# Mutating an antibody against structural protein P5 of the Methylococcus prophage MuMc02

Target sequence: MSFQKPRGLRNNNPGNLVYSPRNAWEGQVGHDGRFARFEQMEDGVRALGVTLLNYQRKRQLHTVRQIITRWAPPNENDTATYIRRVAAALDVGADDRIILSDRKTLTLLVWAISTHENGAMACERWLKHEDVEAGVDRALR

Starting antibody Fv, numbered sequentially along each chain: VH: EVQLQQSGAELVKPGASVKLSCTASGFTSLLDFIHWVKQRPEQGLEWIGRISYFLGTARYDPKFQGKATITADTSSNSAYLQVSSLTSEDTAVYYCAREGFDGQGLLYWGQGTSVTVSS VL: DIQMTQTTSSLSASLGDRVTISCRASQDIFKAVNWYQQKPDGTVKLLIYYAPYLQSGVPSRFSGSGSGTDYSLTISNLEQEDVATYFCQQRNSKSYTFGGGTKLEIK

Structure prediction before any mutation:
Amino acid sequence: MSFQKPRGLRNNNPGNLVYSPRNAWEGQVGHDGRFARFEQMEDGVRALGVTLLNYQRKRQLHTVRQIITRWAPPNENDTATYIRRVAAALDVGADDRIILSDRKTLTLLVWAISTHENGAMACERWLKHEDVEAGVDRALR
Amino acid sequence: EVQLQQSGAELVKPGASVKLSCTASGFTSLLDFIHWVKQRPEQGLEWIGRISYFLGTARYDPKFQGKATITADTSSNSAYLQVSSLTSEDTAVYYCAREGFDGQGLLYWGQGTSVTVSS
Amino acid sequence: DIQMTQTTSSLSASLGDRVTISCRASQDIFKAVNWYQQKPDGTVKLLIYYAPYLQSGVPSRFSGSGSGTDYSLTISNLEQEDVATYFCQQRNSKSYTFGGGTKLEIK
Repeated sequence: MSFQKPRGLRNNNPGNLVYSPRNAWEGQVGHDGRFARFEQMEDGVRALGVTLLNYQRKRQLHTVRQIITRWAPPNENDTATYIRRVAAALDVGADDRIILSDRKTLTLLVWAISTHENGAMACERWLKHEDVEAGVDRALR
Repeated sequence: EVQLQQSGAELVKPGASVKLSCTASGFTSLLDFIHWVKQRPEQGLEWIGRISYFLGTARYDPKFQGKATITADTSSNSAYLQVSSLTSEDTAVYYCAREGFDGQGLLYWGQGTSVTVSS
Repeated sequence: DIQMTQTTSSLSASLGDRVTISCRASQDIFKAVNWYQQKPDGTVKLLIYYAPYLQSGVPSRFSGSGSGTDYSLTISNLEQEDVATYFCQQRNSKSYTFGGGTKLEIK
């Protein structure tokens, strides 16, 4: 049986980070017209992790609602559903304060975002645990 | 499709403990929750609690706090329910159920494990 | 905690009938209610989630409705395979409480 890899996973960009000519990520090898493309999955995971850490470190966003609203604004997304799914996955209220420098919390947030962006079945098949762990560890350094 | 296989029937003495297992095959996600549900003979369903597969932390109905312990082992794709200080009121079928990321509810159920507490 | 009450414990109906099973919450649950079917062999299936939404693969003769504290499951055009016990479950609190169940039989 064959089915097609989602765009984000084909790009090794599980968060679907938008390409920016001003900001070349480590391991970035191109783009698909809108989204960045990475050489390895762990590169795309790291980029997602760093983005999320910077929301908290530089913009003082401390809750799932705040983080996801910044990540996926309502003008292009069903942000309310996104917030609900991510908060449920982290087993927190949407307005509870979370600490993204905690390895478990960042890892789970990366999984939740990747799963929302690409679908649960696709992530199970093509988003390896090892790549997520490695990318998160690199983002935390 | 997820399949949940539960451990076999248990015949146990009052005052003992029992540990039941639930193992998933097929598609699974780190973001899933495993729930445990009790059903006494000819009675309804009672929610015991759930565990976050990733976080390893469990949440319980107050009636089962201190009575039930839920654990998970992601390496074996399994969850466990331990029921302590068994009495005749613990005689029941115990179900595990898996809730996925979409949060719609208890979509996949195991076949149930019968526990009989007899002196 | 939130109690869920299904006052009708047993219900008997004929093939082709329309039946309604009621569930009442002890407080507002903001449509956070699911409905489950348990067949006589013990197998359990999610039918309805968050009040009116039909789970994928469930026949359209099943429907859910309600708001506030009062919710119902309706089965139209009753079929033999619908012989089962039906449970509501609230998901508005930290404990996901079930109702007592309503056993449906075909006469």

Every structure and binding outcome here was computed from a modeled interface, not measured.

## Heavy Phe27Met, Phe54Ile and Leu55Tyr

Together, these mutations were predicted to make the antibody bind much worse than the starting design. Heavy Phe27 in CDR-H1 had rested against the target's Glu124. In CDR-H2, heavy Phe54 had covered the target's Lys104, Thr107 and Leu108, with heavy Leu55 also against Leu108. The variant could not be placed reliably, so no one mutation could be blamed.

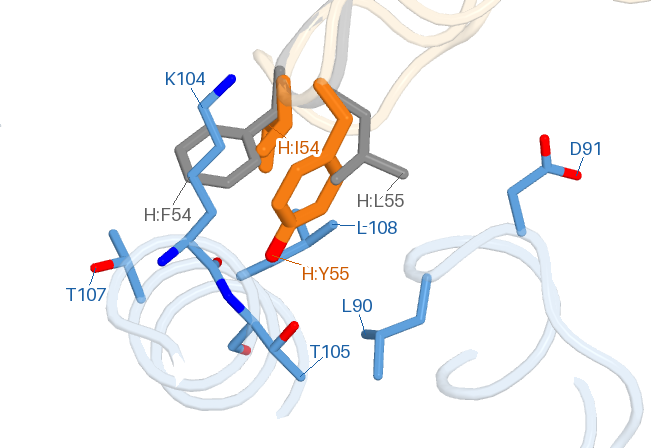
Heavy Leu55Tyr and Phe54Ile laid onto the earlier pose near target Lys104, Thr107 and Leu108, with old side chains gray, new ones orange and target residues blue. Dashes in these pictures mark polar contacts in a single prediction; the text counts only contacts that most of the models share.

## Heavy Ser29Ile and Leu55Arg

All told, this variant was expected to bind far more weakly, and its pose was uncertain. Heavy Ser29 in CDR-H1 had made no consistent contact. Arginine at heavy 55 replaced a hydrophobic partner of the target's Leu108 with a charged one, a plausible cost that the pair did not isolate.

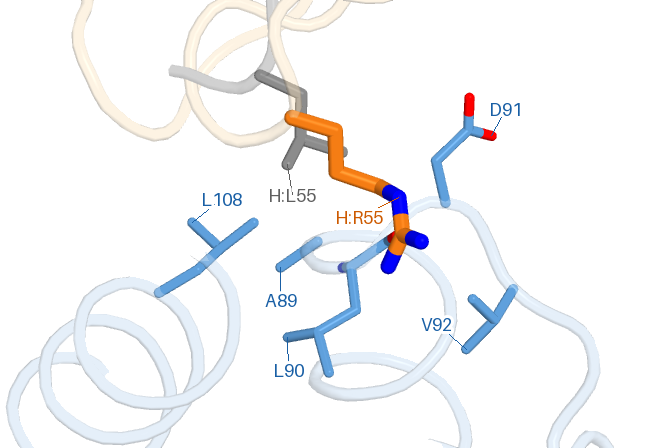
Heavy Leu55Arg laid onto the earlier pose near target Asp91 and Leu108.

## Heavy Phe54Leu

In the model, heavy Phe54Leu seemed to hurt binding badly and left no dependable pose. Leucine is still hydrophobic, but it lacks the broad ring that had spanned the target's Lys104, Thr107 and Leu108. Shape probably mattered here.

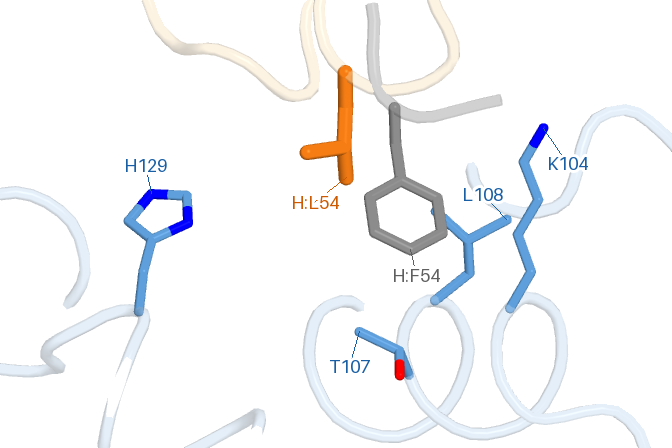
Heavy Phe54Leu beside target Lys104, Thr107 and Leu108.

## Heavy Phe27Asp and Leu55Phe

This pair made predicted binding much worse, again without a settled pose. Aspartate at heavy 27 could have been repelled by the target's Glu124, while phenylalanine at heavy 55 may have fitted poorly against the target's Leu108.

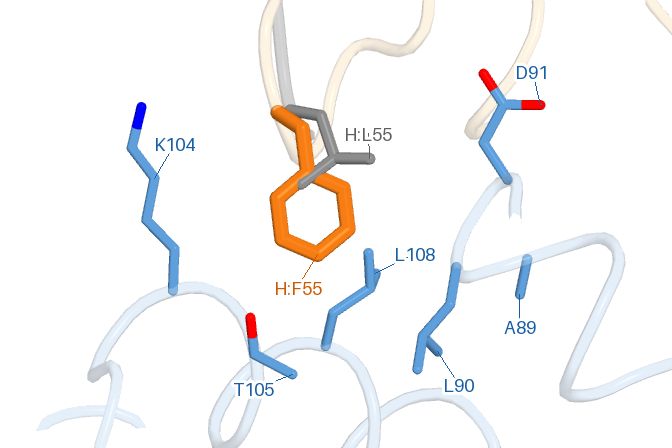
Heavy Leu55Phe laid onto the earlier pose near target Lys104 and Leu108.

## Light Phe30Asn

The light Phe30Asn variant was predicted to bind more strongly and became the current lead. Neither side chain at this CDR-L1 position touched the target consistently. Elsewhere, heavy Leu55 gained a backbone hydrogen bond to the target's Lys104, but the contacts did not explain how the mutation helped.

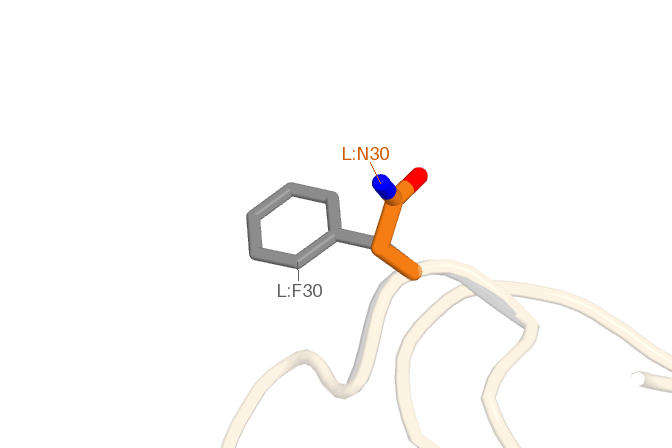
Light Phe30Asn, with the old binder laid onto the new pose and no target residue close enough to draw.

## Heavy Leu55Gly

Heavy Leu55Gly appeared to hurt computed binding severely compared with the current lead. Glycine kept the backbone hydrogen bond to the target's Lys104 but lost the packing against Lys104 and Leu108. That suggested the leucine side chain supplied something the hydrogen bond could not replace, although glycine may also have loosened the loop.

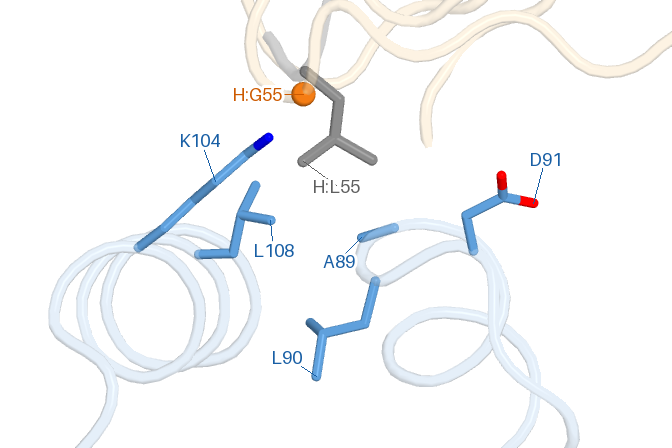
Heavy Leu55Gly near target Lys104 and Leu108.

## Heavy Leu30Val and Leu55Gly with light Ser95Pro

These mutations made the antibody a worse predicted binder. In CDR-H1, heavy Leu30 had made a backbone hydrogen bond to the target's Glu124, whereas valine lay against the target's Trp111 and His129. Heavy Gly55 only grazed the target's Lys104, and light 95 in CDR-L3 made no lasting contact before or after.

Heavy Leu31 gained contact with the target's Ala112, and light Lys94 formed a salt bridge to the target's Asp91. These gains may explain why the drop was milder than with heavy Leu55Gly alone.

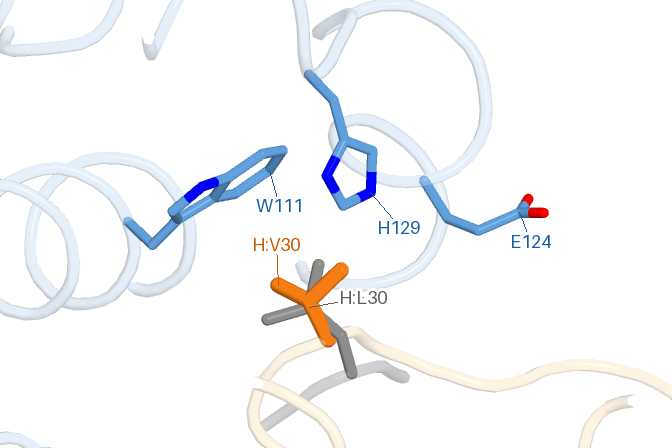
Heavy Leu30Val among target Trp111, Glu124 and His129.

## Heavy Phe33Trp and Phe101Asn with light Tyr50Asn

Overall, this variant was modeled as a far weaker binder, with no trustworthy pose. Heavy Phe101 in CDR-H3 had nestled among the target's Arg85, Ala89, Ala112, Thr115 and His116, a surface that a small polar asparagine would probably cover poorly. Heavy Phe33 in CDR-H1 had also met the target's Ala88 and Ala89, and light Tyr50 in CDR-L2 the target's Arg84, so the loss could have had several sources.

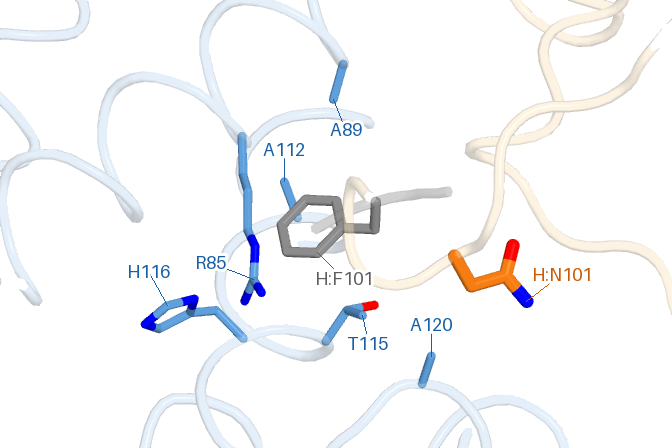
Heavy Phe101Asn among target Arg85, Ala89, Ala112, Thr115 and His116.

## Heavy Leu31Ala, Leu55Phe and Phe101Ala

This combination seemed to damage predicted binding heavily, and the pose was unresolved. The alanines removed most of heavy Leu31, which had touched the target's Trp111 and Thr115, and the ring of heavy Phe101. That likely left helical surface uncovered, while the change at heavy 55 altered the partner of the target's Lys104 and Leu108.

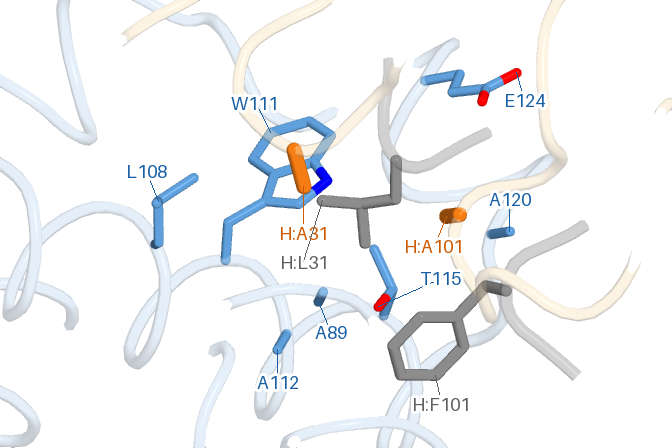
Heavy Phe101Ala and Leu31Ala near target Ala89, Trp111, Ala112 and Thr115.

## Heavy Leu30Val and Asp102Glu

This pair was predicted to make the antibody bind better, and both mutations entered the current lead. In CDR-H3, heavy Glu102 kept aspartate's backbone hydrogen bond to the target's Arg85. It also packed against the target's Arg85 and Ala120 and hydrogen-bonded to the Ala120 backbone, plausibly because glutamate reaches one carbon farther.

Heavy Val30 traded the hydrogen bond to the target's Glu124 for contact with Trp111, and heavy Leu31 picked up the target's Ala112. Meanwhile, heavy Phe27 lost the target's Ala120 and Met121, and heavy Leu55 lost its hydrogen bond to the target's Lys104. Neither mutation could be credited alone.

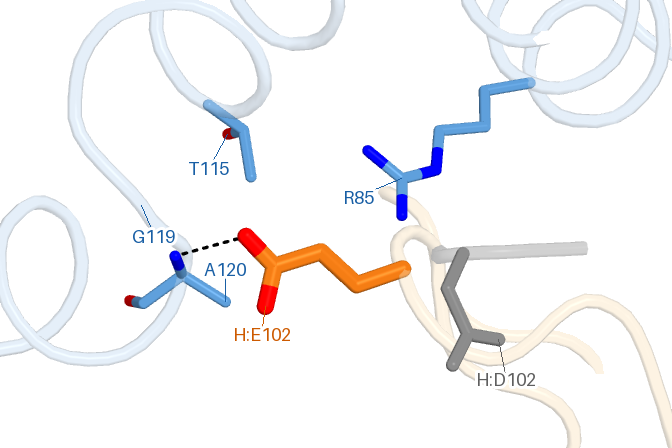
Heavy Asp102Glu beside target Arg85 and Ala120.

## Heavy Val30Ile and Arg50Tyr

Taken together, this variant was expected to bind much more weakly than the current lead, and no reliable pose emerged. Heavy Arg50 in CDR-H2 had formed a salt bridge with the target's Asp91, which a neutral tyrosine cannot do. That was a likely cost, though isoleucine also enlarged the side chain facing the target's Trp111.

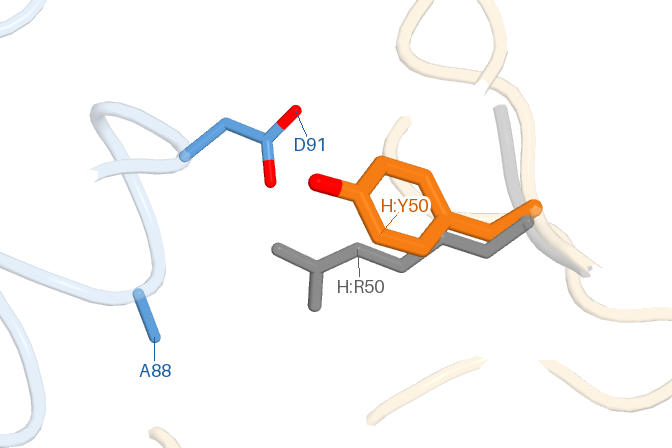
Heavy Arg50Tyr laid onto the earlier pose near target Ala88 and Asp91.

## Heavy Leu55Ser

Heavy Leu55Ser looked very harmful to modeled binding, leaving the pose in doubt. Small, polar serine offers little to the target's hydrophobic Leu108. Like glycine before it, it pointed to a need for leucine's nonpolar bulk.

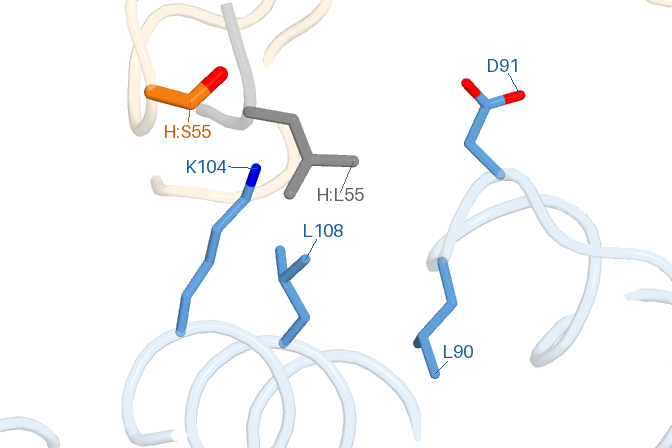
Heavy Leu55Ser near target Lys104 and Leu108.

## Heavy Val30Ile, Phe54Leu and Glu102Asp

These mutations made predicted binding worse. Heavy Ile30 kept the target's Trp111 and added His129. Heavy Leu54 held on to the target's Leu108 but exchanged Lys104 and Thr107 for Trp111. Heavy Asp102 still touched the target's Arg85, yet lost both hydrogen bonds and the contact with the target's Ala120.

This fitted a preference for glutamate without proving it. The drop was smaller than heavy Phe54Leu had caused alone in the starting design, so that mutation's cost may depend on its surroundings.

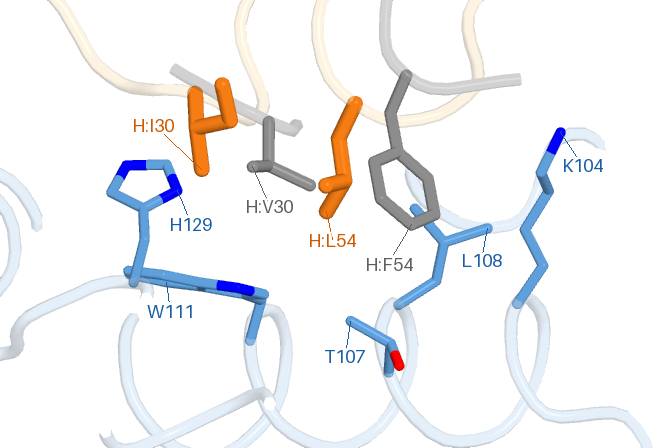
Heavy Phe54Leu and Val30Ile near target Leu108, Trp111 and His129.

## Heavy Phe27Tyr, Ser52Met and Gly103Val

All told, this variant was predicted to bind more strongly, and it became the current lead. Heavy Tyr27 kept the target's Glu124 and added Met121. In CDR-H2, heavy Met52 reached the target's Leu108, where serine had made no regular contact. Heavy 103 in CDR-H3 had no steady partner as either glycine or valine.

Elsewhere, heavy Val30 gained the target's His129, heavy Leu31 gained the target's Ala89, and heavy Gln104 hydrogen-bonded to the target's Arg84. Heavy Phe54 lost the target's Lys104. Broader packing was a reasonable explanation, though no mutation was tested separately.

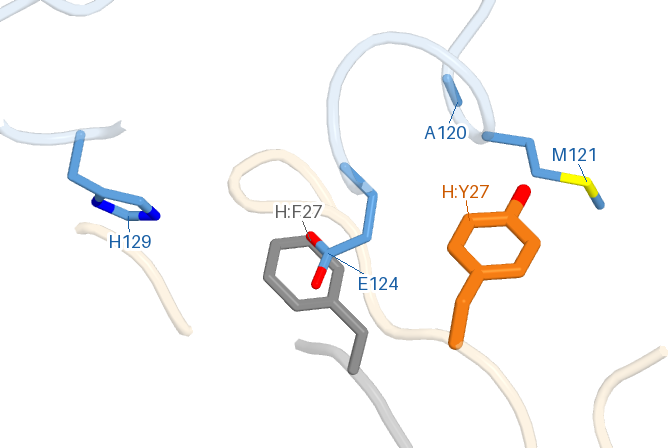
Heavy Phe27Tyr beside target Met121 and Glu124.

## Heavy Tyr27Ser and Leu31Phe with light Arg91Trp

This set seemed to hurt computed binding greatly. Heavy Ser27 lost the target's Met121 and only brushed Glu124. Heavy Phe31 kept the target's Ala89, Trp111 and Ala112 but lost Thr115. In CDR-L3, light Trp91 gave up arginine's faint contact with the target's Ala88.

Heavy Val30 also let go of the target's His129, and heavy Gln104 of the target's Ala88, suggesting a poorer fit across several loops.

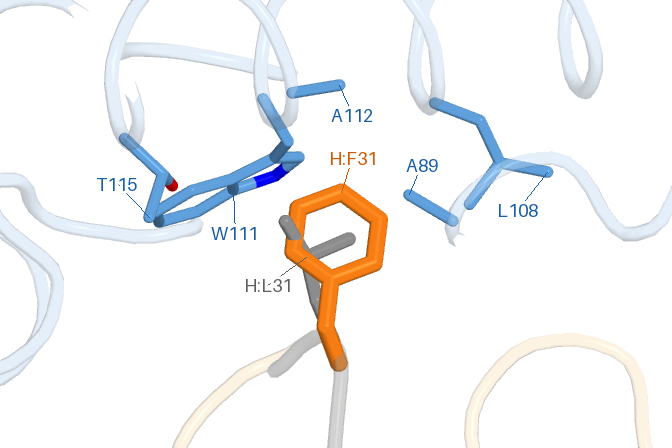
Heavy Leu31Phe among target Ala89, Trp111, Ala112 and Thr115.

## The final design and what the target favors

The best design carried heavy Phe27Tyr, Leu30Val, Ser52Met, Asp102Glu and Gly103Val, plus light Phe30Asn. It was predicted to bind far better than the start, with a confidently modeled interface.

Final sequence: VH: EVQLQQSGAELVKPGASVKLSCTASGYTSVLDFIHWVKQRPEQGLEWIGRIMYFLGTARYDPKFQGKATITADTSSNSAYLQVSSLTSEDTAVYYCAREGFEVQGLLYWGQGTSVTVSS VL: DIQMTQTTSSLSASLGDRVTISCRASQDINKAVNWYQQKPDGTVKLLIYYAPYLQSGVPSRFSGSGSGTDYSLTISNLEQEDVATYFCQQRNSKSYTFGGGTKLEIK

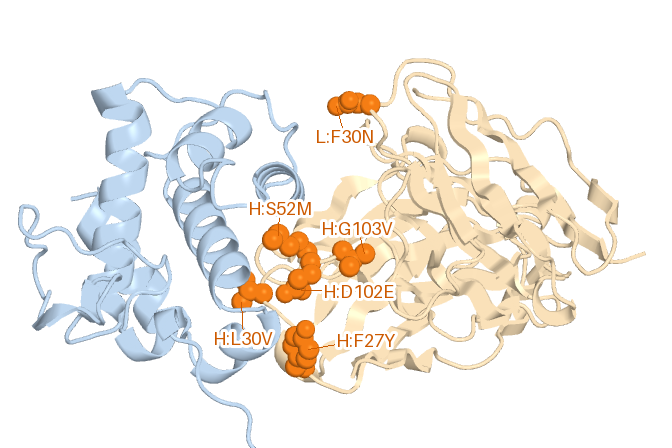
The final complex, with the target pale blue, the binder pale orange and side chains that differ from the start as orange spheres.

The predictions favored hydrophobic cover for the target's helices. Heavy Phe101 sat among the target's Arg85, Ala89, Ala112, Thr115 and His116, while aliphatic heavy Val30 and Leu31 shared the target's Trp111. Heavy Met52 and Leu55 met the target's Leu108, and aromatic heavy Tyr27 and light Tyr50 lay against the target's Met121 and Arg84, respectively.

Polar contacts completed the modeled interface. Positively charged heavy Arg50 and Arg59 paired with the target's Asp91, whose backbone hydrogen-bonded to light Lys94. Heavy Glu102 hydrogen-bonded to the target's Arg85 and Ala120, and heavy Gln104 to the target's Arg84.

The clearest changes to avoid, according to the predictions, were shrinking heavy Leu55 and swapping heavy Phe54 for leucine, although Phe54 was not among the final design's main contacts. Larger residues at heavy 55, small ones at heavy 27 or 101, replacements for heavy Leu31 and loss of the heavy Arg50 charge also fared poorly, but only in combinations, so those cautions are less certain.